Scientist: This site on a DUF4365 domain-containing protein mixes aromatic and other nonpolar side chains with acidic ones. How does a nanobody cover the greasy surface without leaving those charges stripped of water and unpaired?

The target sequence is: MSDAASWQKERASYAHLLWLATQAGYRVADWTPDIDGVDATLRDGGLMVDLQLKCTMRPRVVDGDYAFDLDVATYNKLRDPLRSAPGYLALMIIDPDIEKWIVHDPQGVSLAVQGYWAVLQDEPPPVGKKRTAIRLPRHQVLDKAALDAMFDFSREMAQFGLGRGARA

The starting nanobody is: QLQLVESGGGLVQPGGSLRLSCEASGFTISTLSSYWYRQAPGKQRELVAFIFYFGYTKYADSVKGRFTISRDNAKNTVYLQMNSLRPEDTAIYYCVTKETENRKPTYYWGKGTPVTVSS

Structure prediction before any mutation:
Amino acid sequence: MSDAASWQKERASYAHLLWLATQAGYRVADWTPDIDGVDATLRDGGLMVDLQLKCTMRPRVVDGDYAFDLDVATYNKLRDPLRSAPGYLALMIIDPDIEKWIVHDPQGVSLAVQGYWAVLQDEPPPVGKKRTAIRLPRHQVLDKAALDAMFDFSREMAQFGLGRGARA
Amino acid sequence: QLQLVESGGGLVQPGGSLRLSCEASGFTISTLSSYWYRQAPGKQRELVAFIFYFGYTKYADSVKGRFTISRDNAKNTVYLQMNSLRPEDTAIYYCVTKETENRKPTYYWGKGTPVTVSS
Repeated sequence: MSDAASWQKERASYAHLLWLATQAGYRVADWTPDIDGVDATLRDGGLMVDLQLKCTMRPRVVDGDYAFDLDVATYNKLRDPLRSAPGYLALMIIDPDIEKWIVHDPQGVSLAVQGYWAVLQDEPPPVGKKRTAIRLPRHQVLDKAALDAMFDFSREMAQFGLGRGARA
Repeated sequence: QLQLVESGGGLVQPGGSLRLSCEASGFTISTLSSYWYRQAPGKQRELVAFIFYFGYTKYADSVKGRFTISRDNAKNTVYLQMNSLRPEDTAIYYCVTKETENRKPTYYWGKGTPVTVSS
């Protein structure tokens, strides 16, 4: 079987995010791919959301959740409490057969990709030395409601930070 | 209709503890963000702690390490555990829940529960 190259999977993951963000009314700032995936920033006026996109063609399920072994470097980056924009892990599930990625239909074209997300900000240090297991609940689908929730969080954090805790 | 009912306030000595409860009716708190605000006499209302619907929590610097926000989804209740209480924590504490629809938030406030920290 001829598997898709890493750059193709990263581009498909980004294309899914771009389509979703566009439909939801959020702008996408072009962020260059990171060594371990795609690092994208979404914008709504002055509010920002950072997403680290990881891709799998062989999803694991543990007790109803998707499970993903995330490299410790990315985990530490996303859990950093000093982030200026909240960071999220998005796991994109893509068919191993690249010929199935795009479905052409007389009514339109669809991308056969599904995403799930998790927030890692302020999570404890990793338990493993190279990788740490992350659970992504199946109800946390990367969709319009998810993006709205992420921007709600950014809005609350900005208001909380401007209030400096003691000022509000 | 949506309703938030706080309880657990009262008089406590410095260094003591109280646990505030906020029972919600008419909605499900597991899908919403919840907050504790407080207002001392003659002061502006301030955010004390919040819990986002996916479980993330954050605290004002003045209470960090002493207060803990949590929720019990089965009881539809939000809690504020207040430890190592100080006289400056004296205030009316309000439970607040946010519901967002089409990127427009609506905030629902409880009536508040008074907390007095005094010897």

Colleague: Every structure and binding outcome here is a computer prediction, not a measurement. Residues are numbered sequentially along each chain, without an antibody scheme. Each design is compared with the template, the best one so far.

Scientist: Which direction does binding move with Arg103Leu in the nanobody's CDR3?

Colleague: Downward, by prediction. A positive charge gives way to hydrocarbon, but neither version docks reliably, so no contact explains the drop.

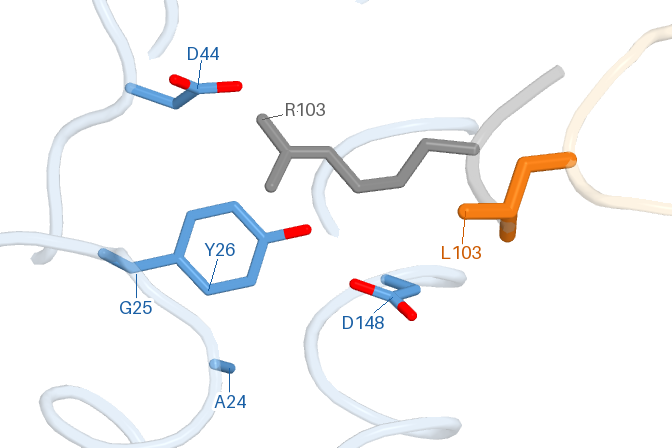
Arg103Leu, with the old side chain gray, the new one orange, and target residues including Tyr26 and Asp44 blue. Each close-up shows one of several predicted models, with close polar atoms joined by dashes; only those that persist from model to model count as bonds in the text.

Scientist: Is Tyr56Thr in CDR2, together with Arg103Thr, predicted to strengthen or weaken binding?

Colleague: Predicted to weaken it. Two large side chains become small and polar, but the placement remains uncertain and their effects cannot be separated.

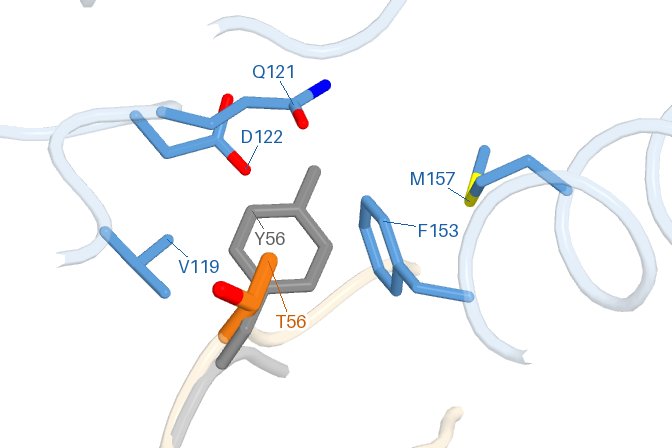
Tyr56Thr with target residues Val119, Asp122 and Phe153.

Scientist: Does Phe52Ile with Phe54Met, both in CDR2, outperform the template?

Colleague: No, it is predicted to underperform. Both positions stay hydrophobic but lose their rings. Shape may matter, though there is no dependable complex to check.

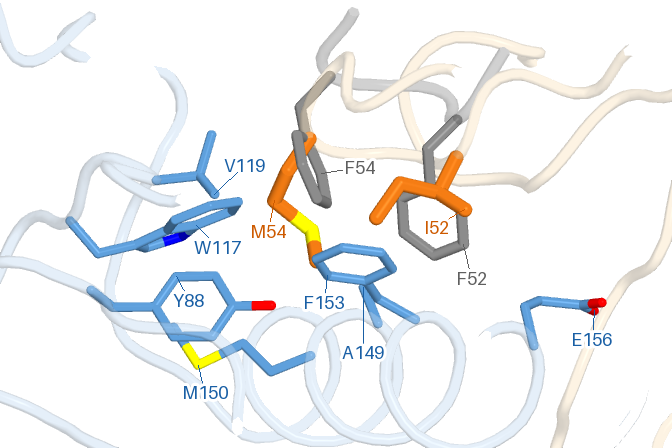
Phe52Ile and Phe54Met with target residues Tyr88, Trp117 and Phe153.

Scientist: How would Phe50Arg in CDR2 change the interaction?

Colleague: It would weaken it, in the model. This position may prefer a nonpolar ring to a charge, but the docking is still unresolved. The starting nanobody remains the template.

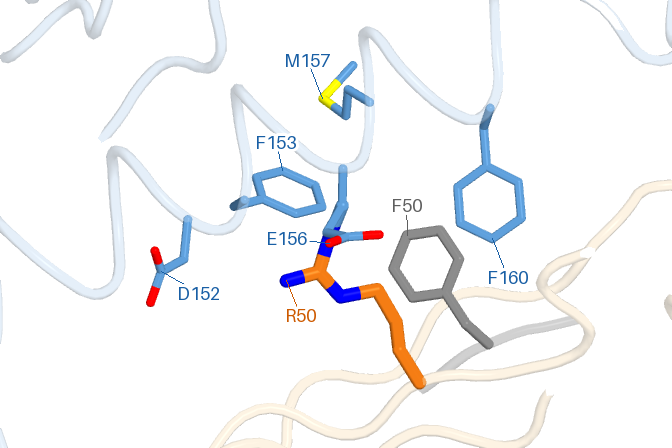
Phe50Arg with target residues Phe153, Glu156 and Phe160.

Scientist: Is a design with Thr57Ile and Lys58Gly in CDR2 and Glu101Ile in CDR3 worth pursuing?

Colleague: Yes, it is predicted to bind better, and it becomes the template. The nanobody now settles into a defined position. Yet its Ile57 and Gly58 make no persistent contact, and Ile101 only grazes target Asp148. Removing charges or bulk may ease the approach, but no single mutation can take credit.

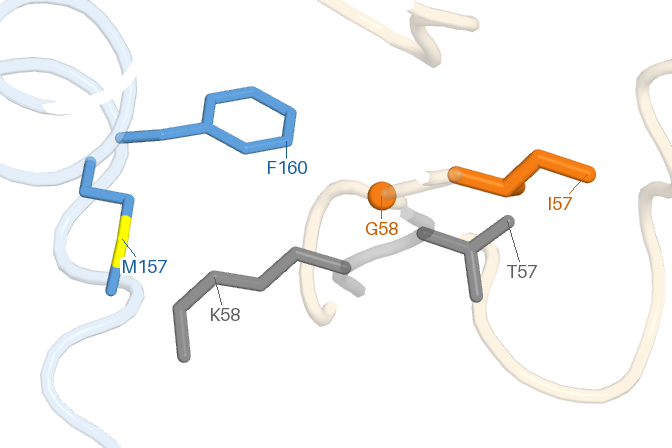
Thr57Ile and Lys58Gly with target residues Met157 and Phe160.

Scientist: Which way does binding move with Ser34Asn in CDR1 plus Tyr56Ala?

Colleague: Sharply upward in the prediction, and both carry forward. Binder position 34 has no lasting contact either way. Tyr56 hydrogen-bonds to target Asp122 and rests against it and Phe153, whereas Ala56 keeps only Phe153.

Elsewhere, binder Phe50 trades target Leu162 for Phe153, and binder Phe54 gains target Ala149. Binder Lys98 loses its packing against target Asp152, and binder Asn102 its backbone hydrogen bond to target Asp148. The smaller alanine may let neighboring rings seat better, though it is not tested alone.

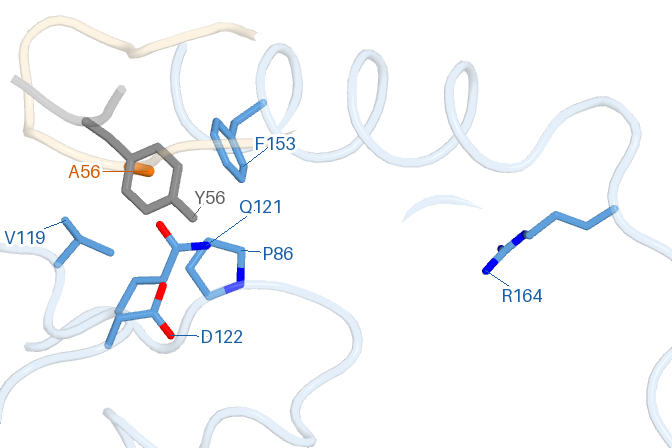
Tyr56Ala with target residues Val119, Asp122 and Phe153.

Scientist: Should Tyr35His in CDR1 with Arg103Lys strengthen or weaken binding?

Colleague: The pair is predicted to strengthen it, giving a new template. His35 still lies against target Glu156 but lacks the tyrosine's hydrogen bond to it. Where Arg103 has no stable partner, Lys103 forms a salt bridge with target Asp44, leans on Tyr26 and hydrogen-bonds to the Gly25 backbone. Binder Leu47 also gains target Gln159, and binder Asn102 recovers its bond to target Asp148. These additions may outweigh the lost bond, but either mutation could be responsible.

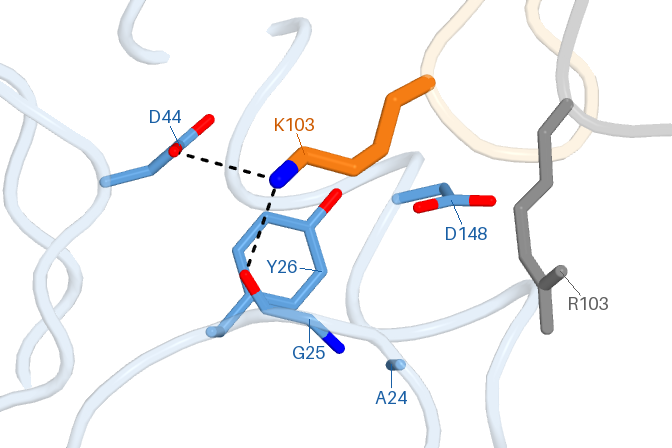
Arg103Lys, with the old binder laid onto the new pose, and target residues Gly25, Tyr26 and Asp44.

Scientist: Does Ala56Ile with Ile57Gln outperform the template?

Colleague: No, its computed binding is worse, so neither is kept. Ile56 reaches target Val119 as well as Phe153, but Gln57 lacks the backbone hydrogen bond that Ile57 makes to target Gln121 in this template. Binder Phe54 also loses target Phe153, and binder Leu47 loses target Gln159. Glutamine has the same backbone groups, so the missing bond suggests a shifted loop.

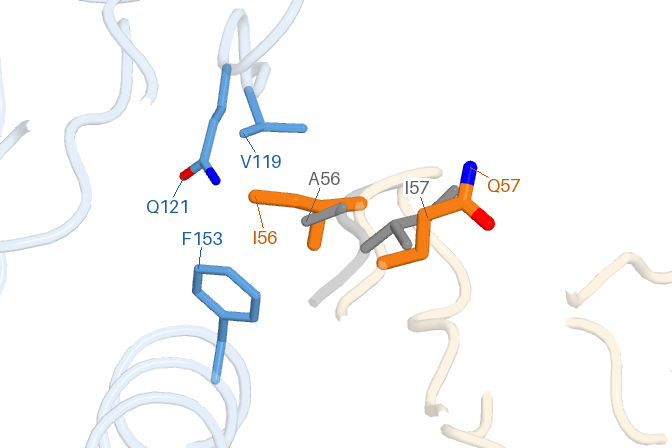
Ala56Ile and Ile57Gln with target residues Val119, Gln121 and Phe153.

Scientist: How would Glu99Val in CDR3 change the interaction?

Colleague: It is expected to strengthen it, and it joins the template. The contacts do not explain why, since neither residue steadily touches the target. Binder Asn102 even loses hydrogen bonds to target Lys144 and Asp148, and binder Lys103 its bond to target Gly25. Shedding a negative charge might help against an acidic site.

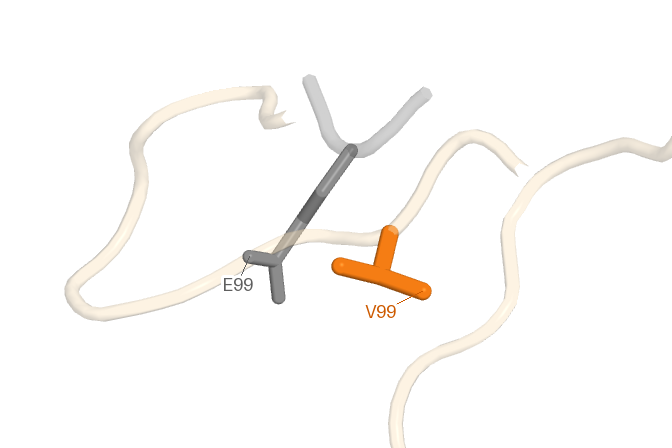
Glu99Val, with no target residue close enough to draw.

Scientist: Is combining Phe50Arg, Phe54Val and CDR3's Lys98Tyr worth pursuing?

Colleague: No, predicted binding is far worse, with no reliable docking. In the template, Phe50 covers target Phe153, Glu156, Met157 and Phe160 along a helix. Phe54 nestles among target Tyr88, Trp117, Val119, Ala149 and Phe153, while Lys98 forms salt bridges with target Asp152 and Glu156. The design probably sacrifices both nonpolar burial and charge pairing, in unknown proportions.

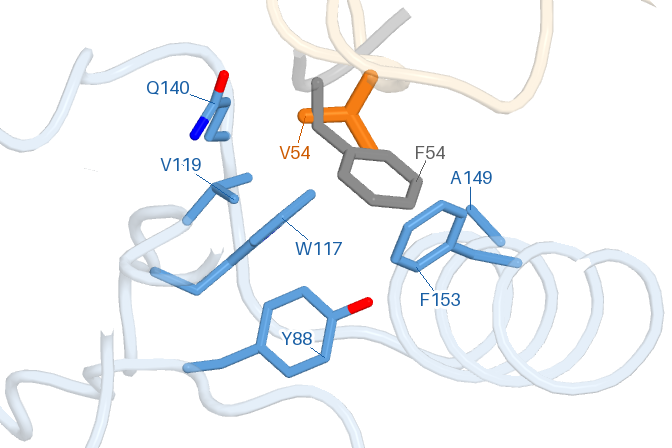
Phe54Val with target residues Tyr88, Trp117, Val119 and Phe153.

Scientist: Where does binding go with Phe52Leu and Ala56Val?

Colleague: Steeply downward in the model, which can no longer place the nanobody with confidence. The template's Phe52 lies across target Asp152, Phe153 and Glu156, and its Ala56 meets target Val119 and Phe153. Leucine may not replace a flat ring, and branched valine may crowd a space suited to a methyl group.

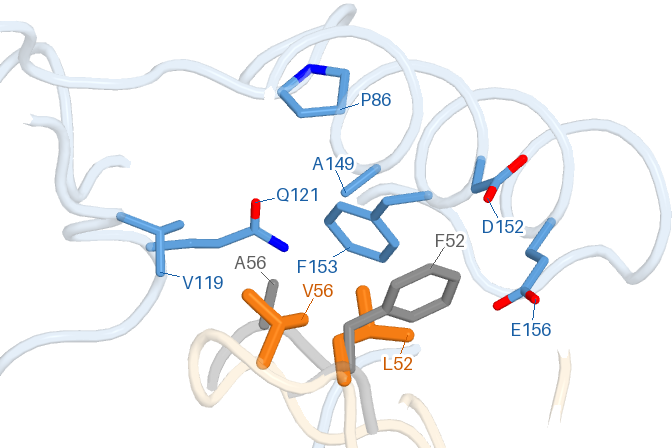
Phe52Leu and Ala56Val with target residues Val119, Asp152, Phe153 and Glu156.

Scientist: Are Tyr53Asp and Gly58Arg, both in CDR2, predicted to strengthen or weaken binding?

Colleague: Predicted to weaken it greatly, leaving no trustworthy complex. The template's Tyr53 rests on target Ala149, and its Gly58 skims target Phe153, Met157 and Phe160. Aspartate could be repelled by the acidic helix, while arginine would bring bulk and charge to a nonpolar patch.

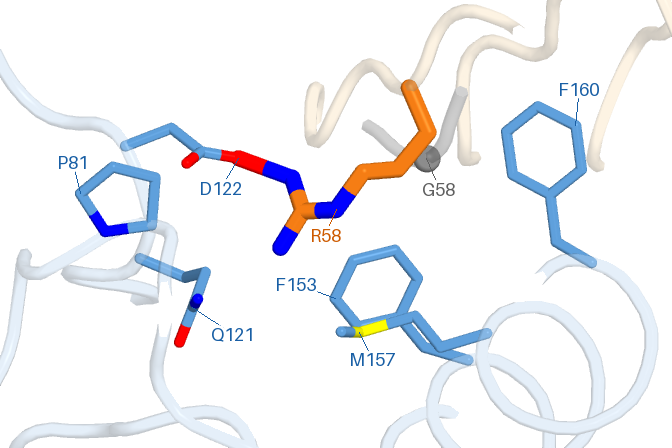
Gly58Arg with target residues Phe153, Met157 and Phe160.

Scientist: Does Gly58Arg outperform the template when paired with His35Tyr?

Colleague: No, it falls far short in the prediction, and the docking is again uncertain. Binder His35 sits against target Glu156, as tyrosine does in an earlier template. That puts more suspicion on arginine, shared with the previous design, though it is never tested alone.

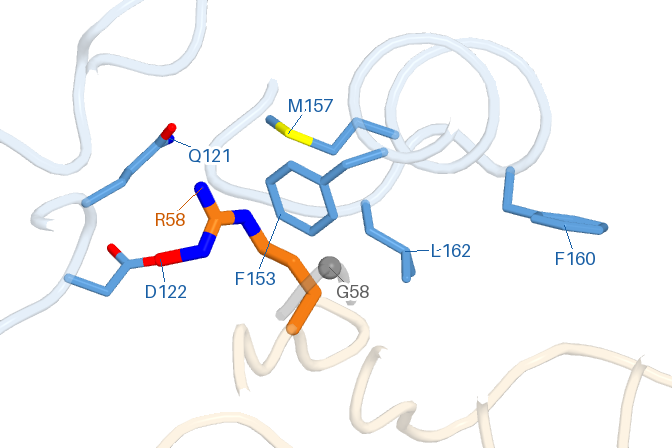
Gly58Arg with target residues Phe153, Met157, Phe160 and Leu162.

Scientist: How would His35Tyr, Tyr53Asn and Ala56Gly change the interaction?

Colleague: They would weaken it greatly, as modelled. Tyr35 keeps contact with target Glu156, but Asn53 loses target Ala149. Gly56 merely brushes target Val119, Gln121 and Phe153, without alanine's snug fit. Lost CDR2 packing is a plausible cause.

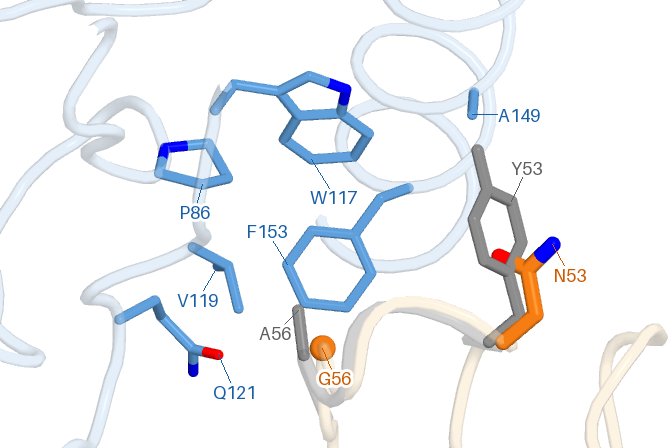
Tyr53Asn and Ala56Gly with target residues Val119, Ala149 and Phe153.

Scientist: Is His35Tyr with Phe52Leu worth pursuing?

Colleague: No, it is predicted to bind far worse. Tyr35 still meets target Glu156, while Leu52 holds target Phe153 but loses Asp152 and Glu156. That suggests the ring's breadth matters, although every design restoring Tyr35 also fares badly, so it may share the blame.

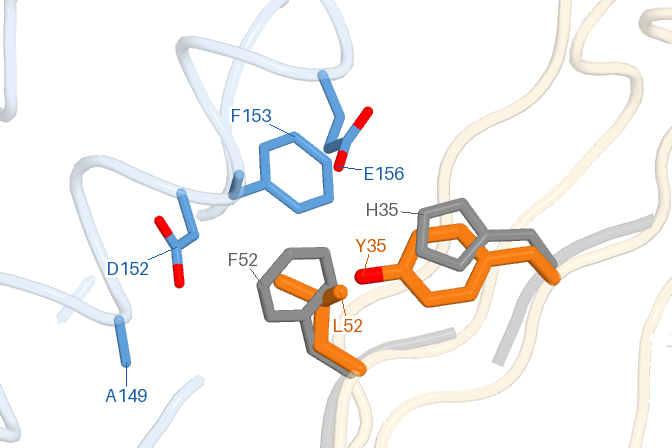
His35Tyr and Phe52Leu with target residues Asp152, Phe153 and Glu156.

Scientist: Which design comes out best?

Colleague: The template carrying Ser34Asn, Tyr35His, Tyr56Ala, Thr57Ile, Lys58Gly, Glu99Val, Glu101Ile and Arg103Lys. Its interface is confidently modelled, and its predicted binding is far better than the starting nanobody's.

Its sequence is: QLQLVESGGGLVQPGGSLRLSCEASGFTISTLSNHWYRQAPGKQRELVAFIFYFGAIGYADSVKGRFTISRDNAKNTVYLQMNSLRPEDTAIYYCVTKVTINKKPTYYWGKGTPVTVSS

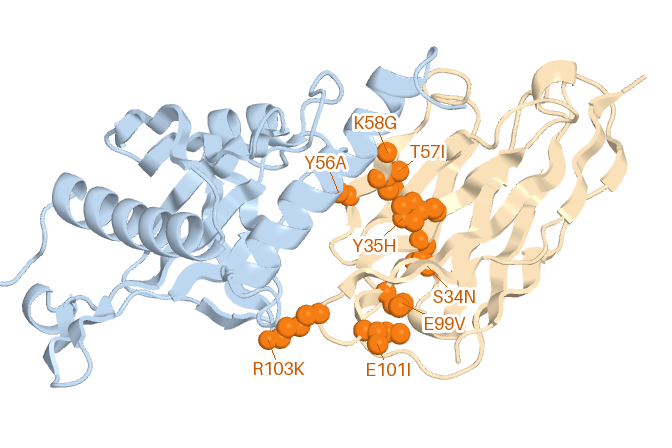
The whole final complex, with the target pale blue, the binder pale orange and side chains that differ from the start as orange spheres.

Scientist: So what does this target want from a binder?

Colleague: The predictions favor an aromatic CDR2 gathered around target Phe153. Binder Phe50, Phe52 and Tyr53 cover the helix, and Phe54 reaches the adjoining strands. They also favor small neighbors, alanine at 56 and glycine at 58, with the Ile57 backbone bonding to target Gln121.

For the target's acids, binder Lys98 pairs with Asp152 and Glu156, while binder Leu32 and His35 rest against them, respectively. Framework Leu47 and Ala60 cover target Phe160, and valine is preferred to glutamate at binder position 99.

The predictions disfavor designs that remove the rings at 50 and 52 to 54, resize Ala56, restore Tyr35 or put arginine at 50 or 58, though most of that evidence comes from combined mutations.